# Mutating a minibinder against a winged helix protein

The starting design is a 70-residue, four-helix minibinder that sits against a mostly helical surface of its target, a winged helix DNA-binding domain-containing protein from Actinomycetes. The structures and binding effects described here, however plausible, are computed rather than measured.

Target sequence: MSDPFPTNGLDDTVHQRHRLGILTIAAETETVEVSYLREALELTPGNLSRHLAVLEEADLIELERGYHGRRPKTWVRITAQGRHALEAELDALRELLRRRA

Starting design: SSLFEALVGRPGEATPAQAEAVAYPLLSLVSRELSPAELATVRDFFEEARRRFPEIGGELLRRFEERARQ

Structure prediction before any mutation:
């Protein structure tokens, strides 16, 4: 059983605003291109790459390389473990909504 | 204080990027079974995002309305 809320670095792999945003977008599609994530979240390429590396190391996403025409492209796919971690965070957010509503 | 202030920050402290980062998890919640009160609270968030950041907030509110129509 994981702790319900990260504070001092304990399992803040998902409880980081941008990483949560990455997982949310990826969960809504089967895959999502890295350039789309960068624009949607207004991250520099380096900051996005760092967040993706953290998520990949935790097995919450997979990165896929490919092409659109002659342009190399990278896609993010959320894993089953990533979906589970996202659900736990959304449950916490929903509880906040319930208390304020 | 509003949901926007609780999750993003007060008007002088919030940035468009911070609002957008919170908006995506909220959009995912709209796809689930929210109570009318919860949905209204989420709507207030997107309406404030539009007031604060008309360009990004307007697009985010449009996406919220599409999801809420489900």

Binder helix 2 supplies much of the interface: A21 rests against target R17, Y24 against target T24 and I25, and L29 against target L90, L93 and R94. Binder L3 and V42 meet target L97. Salt bridges join binder R32, E38 and R67 to target E87, R94 and E28, respectively.

Each variant is compared with the parent sequence, the best design so far. A mutation carries forward only where stated.

## 1. R63H

Problem: Binder R63, in helix 4, grazes target Y36. Does binding survive R63H intact?

Solution: Yes, it is predicted to stay about the same. H63 makes no lasting target contact, suggesting that this position contributes little.

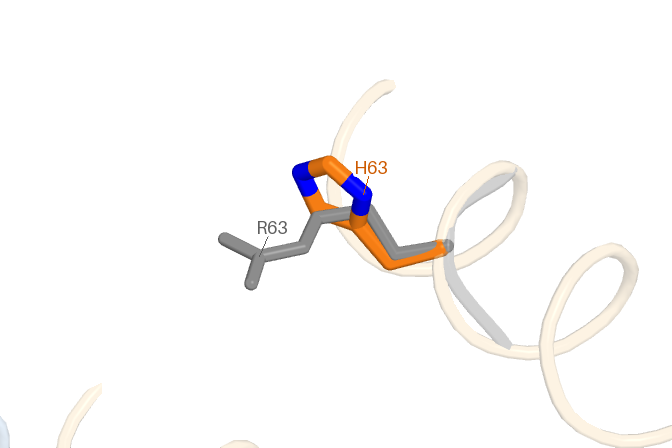
R63H, with the old binder overlaid on the new pose: old side chain gray, new orange, and target residues (blue in close-ups) too distant to draw. Dashes in these pictures mark polar contacts in a single prediction; the text follows the consensus of the predictions, so the two can differ.

## 2. E38F

Problem: Binder E38, in helix 3, forms a salt bridge with target R94 and touches target L97. Does E38F disrupt association?

Solution: Yes, predicted association is weaker. The variant cannot be placed reliably, so its contacts are unknown, but phenylalanine's inability to form the salt bridge is a likely cause.

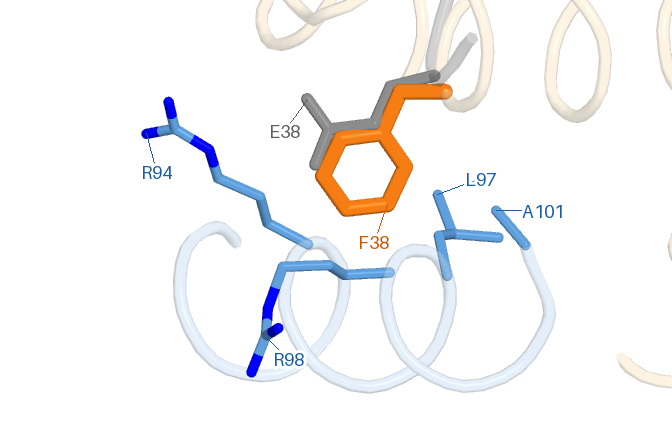
E38F with target R94, L97, R98 and A101.

## 3. P25A

Problem: Binder P25, in helix 2, rests on target L20. Would the binder bind better or worse after P25A?

Solution: Neither, binding is expected to be similar. A25 only brushes target L20, L90 and L93, so proline's closer packing seems dispensable.

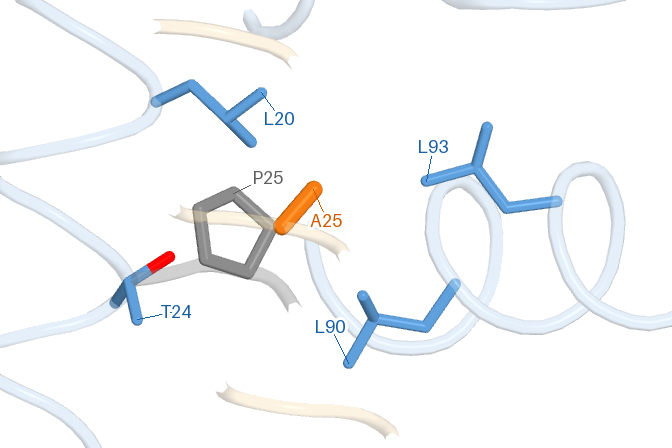
P25A with target L20, T24, L90 and L93.

## 4. E38V

Problem: Binder E38 pairs with target R94 and lies against target L97. What does E38V do to affinity?

Solution: It reduces predicted affinity, and no dependable pose emerges. Valine is much smaller than phenylalanine, which points to the missing charge more than to bulk.

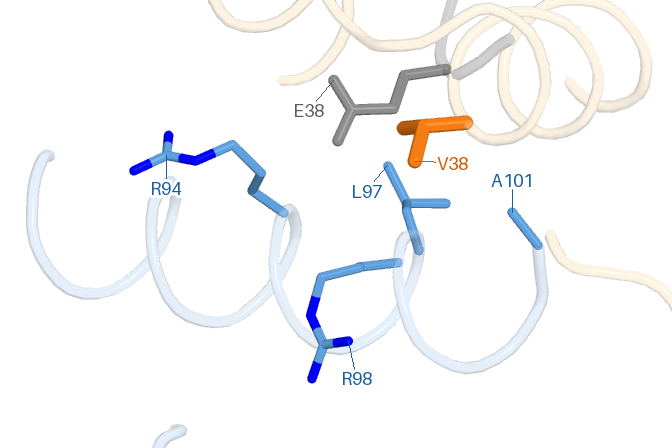
E38V with target R94, L97, R98 and A101.

## 5. V42M

Problem: Binder V42, in helix 3, contacts target L97. Is V42M likely to reinforce the interaction?

Solution: No, the modelled strength is left much as is. M42 still meets target L97, while the binder shifts, bringing its P25 against target L93 and its T41 against target R100. Either hydrophobic side chain appears adequate.

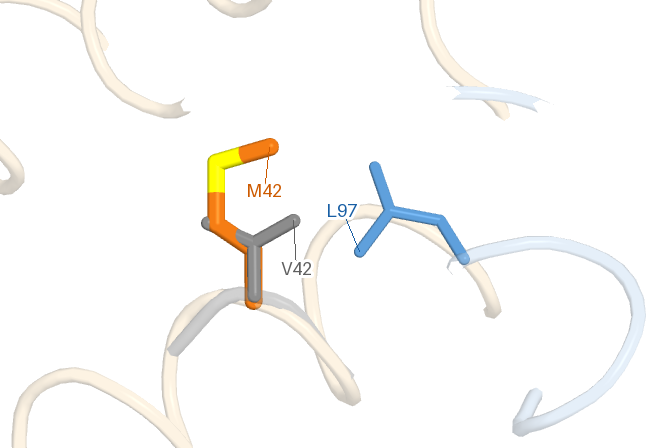
V42M with target L97, the old binder overlaid on the new pose.

## 6. E38L

Problem: Binder E38 offers charge to target R94 and packing to target L97. Does binding survive E38L intact?

Solution: No, it is predicted to weaken, with no trustworthy pose to inspect. Leucine suits helices and is near glutamate in size, again implicating the lost salt bridge.

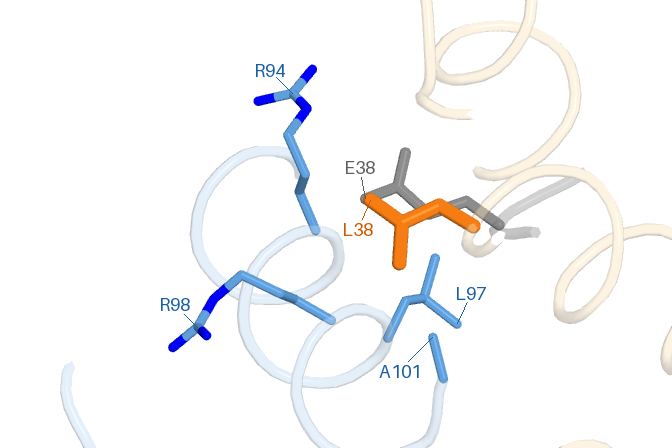
E38L with target R94, L97, R98 and A101.

## 7. E20R

Problem: Binder E20, in helix 2, touches target A40 and lies near target E42. Does E20R disrupt association?

Solution: No, predicted association is strongly promoted. R20 lies against target L41 and E42 and forms a salt bridge with the latter. Turning repulsion between two acids into attraction probably explains the gain. E20R joins the parent sequence.

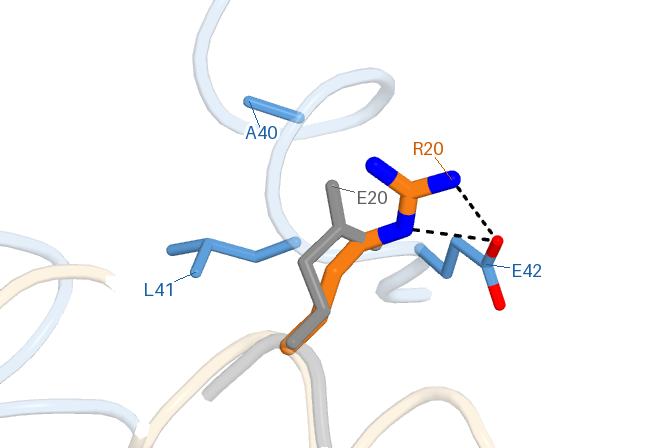
E20R with target A40, L41 and E42.

## 8. Y24N

Problem: Binder Y24, in helix 2, nestles against target T24, I25, A40 and L41 and hydrogen-bonds to the backbone of that A40. Would binding be better or worse after Y24N?

Solution: Far worse, by prediction. N24 reaches only target T24, and binder R20 loses its packing against target E42. Asparagine seems too short and polar for this largely hydrophobic patch.

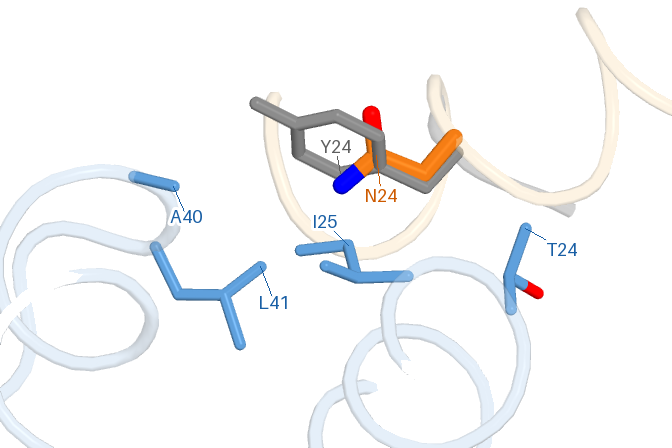
Y24N with target T24, I25, A40 and L41.

## 9. T41R

Problem: Binder T41, in helix 3, skims target L97, R100 and A101. What does T41R do to affinity?

Solution: It lowers computed affinity. R41 contacts target L97 and hydrogen-bonds to its backbone, but binder S1 loses its backbone hydrogen bond to target R100. That loss, or extra positive charge beside an arginine-rich helix, may outweigh the new contacts.

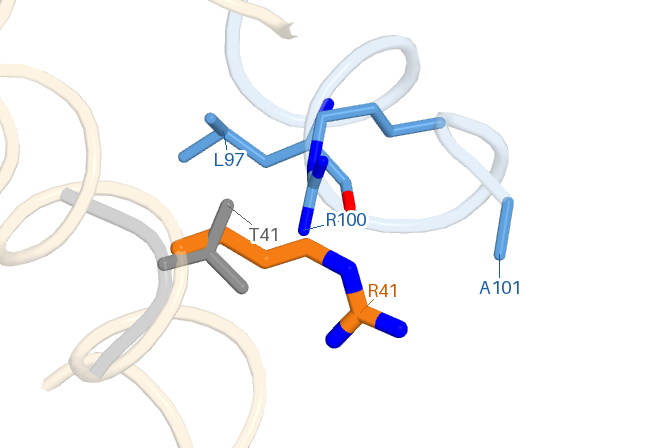
T41R with target L97, R100 and A101.

## 10. L7Q

Problem: Binder L7, in helix 1, touches target L93, and its backbone hydrogen-bonds to target R17. Is L7Q likely to reinforce the interaction?

Solution: No, it is expected to undermine it. Q7 keeps the backbone bond but loses the packing, presumably because a polar amide is a poor partner for leucine.

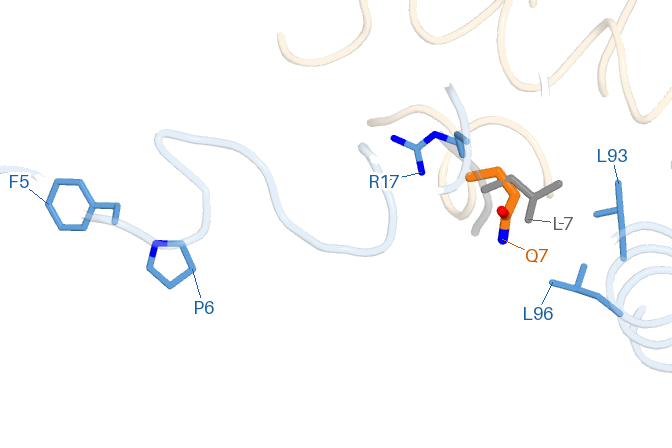
L7Q with target F5, P6, R17, L93 and L96.

## 11. A21M

Problem: Binder A21, in helix 2, sits against target R17 and H18. Does binding survive A21M intact?

Solution: No, predicted binding weakens sharply. M21 contacts target H18 and L41, and binder S28 gains contact with target L90. However, binder R20 loses packing against target L41 and E42, as does binder Y24 against target A40. The larger side chain probably wedges its neighbours away.

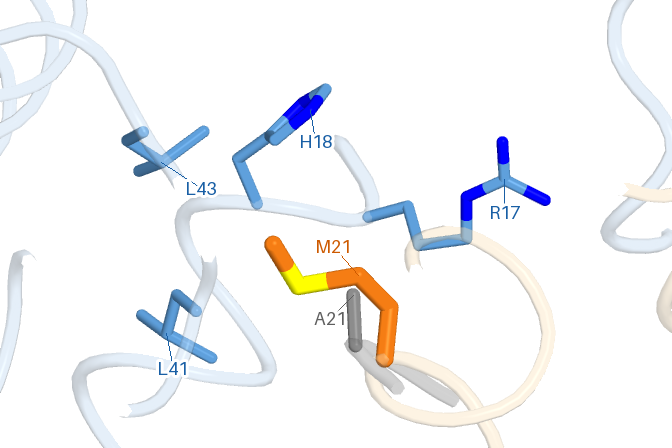
A21M with target R17, H18, L41 and L43.

## 12. E38K

Problem: In the current parent sequence, E38 lies against target R94, L97 and R98, keeping its salt bridge. Does E38K disrupt association?

Solution: Yes, modelled association is severely disrupted. K38 retains contact with target L97 and R98, but the bridge is gone. Binder R32 loses packing with target L90 and a salt bridge with target D91, ending up near the positive target R94, against which binder L34 no longer rests. Charge reversal appears to unsettle the whole neighbourhood.

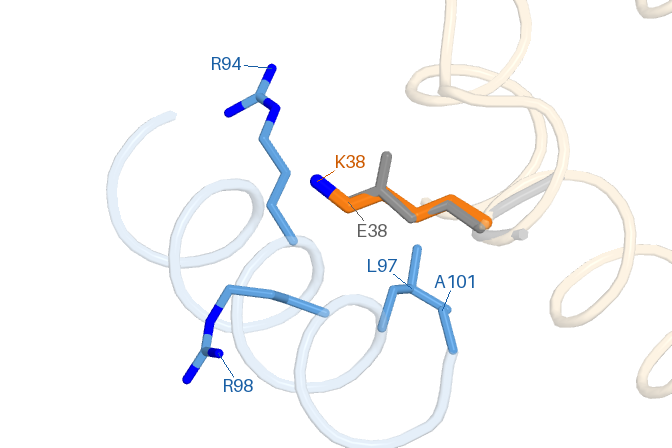
E38K with target R94, L97, R98 and A101.

## 13. P16H

Problem: Binder P16, in helix 2, makes glancing contact with target E42. Would binding be better or worse after P16H?

Solution: Neither, predicted binding is similar. H16 hydrogen-bonds to target E42, while binder R20 loses contact with target L41. The two changes may cancel.

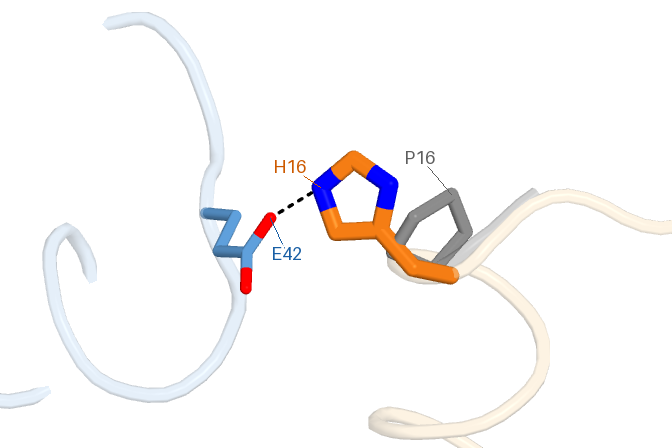
P16H with target E42.

## 14. A21D

Problem: Binder A21 is tucked against target R17 and H18. What does A21D do to affinity?

Solution: It greatly reduces predicted affinity. D21 touches target R17 and hydrogen-bonds to target H18, and binder S1 gains a hydrogen bond to target R100, but binder R20 loses contact with target L41. As with methionine, space is probably limiting, and burying a charge may add to the cost.

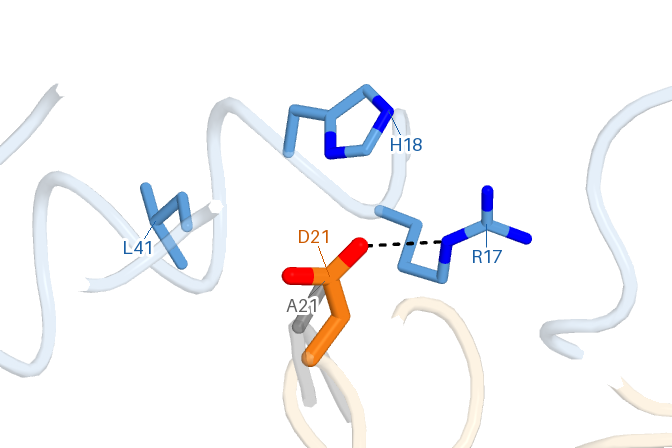
A21D with target R17, H18 and L41.

## 15. E33G

Problem: Binder E33, in the loop between helices 2 and 3, only grazes target R94 in the current parent sequence. Is E33G likely to reinforce the interaction?

Solution: Yes, reinforcement is predicted. The G33 backbone hydrogen-bonds to target R94, although binder R32 loses its packing with target L90 and its salt bridge with target D91. Glycine's flexibility may help the loop settle, but the contacts alone do not explain the gain. E33G joins the parent sequence.

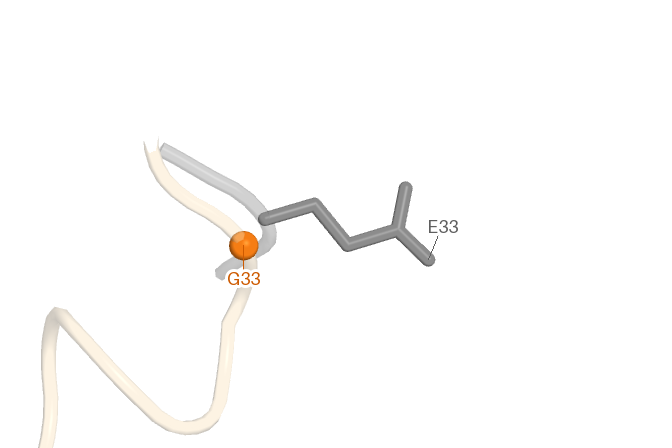
E33G, with no target residue near enough to draw.

## 16. Y24F

Problem: Binder Y24 covers target T24, I25, A40 and L41, with a hydrogen bond to the target backbone at A40. Does binding survive Y24F intact?

Solution: Yes, computed binding is about the same. F24 keeps the packing without the hydrogen bond. Together with Y24N, this suggests that the ring matters more than the hydroxyl.

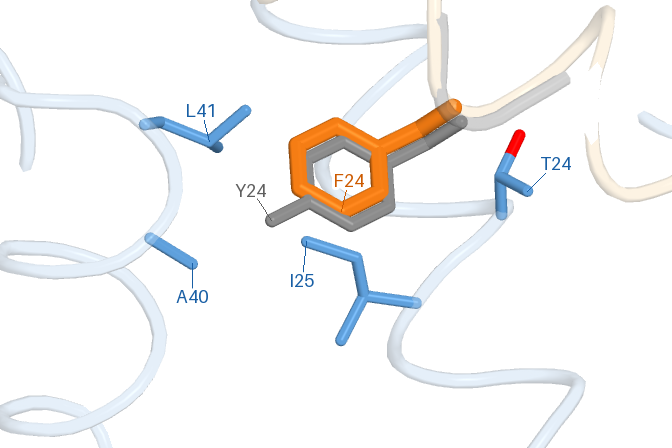
Y24F with target T24, I25, A40 and L41.

## 17. A17S

Problem: Binder A17, in helix 2, lightly touches target H18, L41 and E42. Does A17S disrupt association?

Solution: No, association is predicted to improve. S17 hydrogen-bonds to target H18 through both backbone and side chain, bonds to the backbone of target L41, and rests against target E42. Its hydroxyl seems to satisfy nearby polar groups with little added bulk. A17S joins the parent sequence.

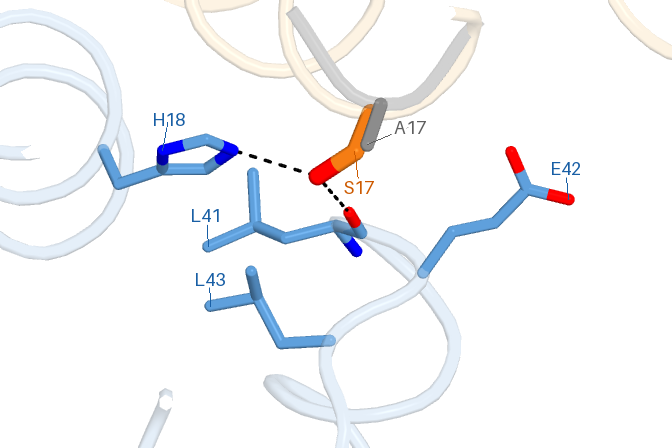
A17S with target H18, L41, E42 and L43.

## What this target wants

The best design combines E20R, E33G and A17S. It has a confidently modelled interface and is predicted to bind far better than the start.

Final design: SSLFEALVGRPGEATPSQARAVAYPLLSLVSRGLSPAELATVRDFFEEARRRFPEIGGELLRRFEERARQ

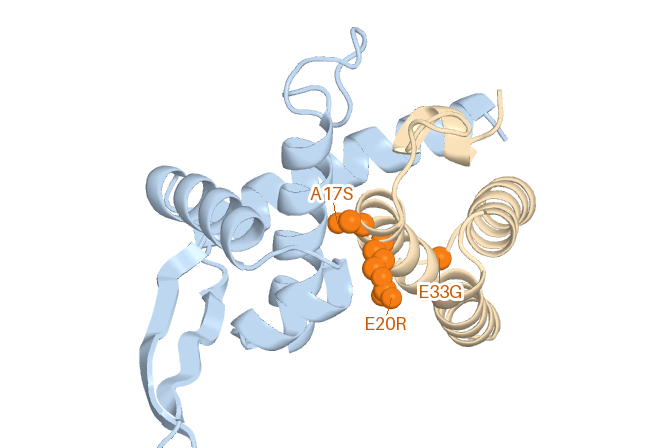
The final complex, with the target pale blue, the binder pale orange and side chains that differ from the start as orange spheres.

Along binder helix 2, the predictions favor a small hydrogen-bonding residue at 17 beside target H18, a positive charge at 20 facing target E42, alanine at 21, and an aromatic ring at 24 over target T24, I25, A40 and L41. Elsewhere they favor a hydrophobic residue at binder position 7 against target L93, glycine at 33, and glutamate at 38 to pair with target R94. Binder positions 16, 25, 42 and 63 each tolerate the one mutation tried.

The predictions argue against giving the binder an acid at 20, bulk or negative charge at 21, a short polar residue at 24, glutamine at 7, arginine at 41, or a hydrophobic or especially a positive residue at 38.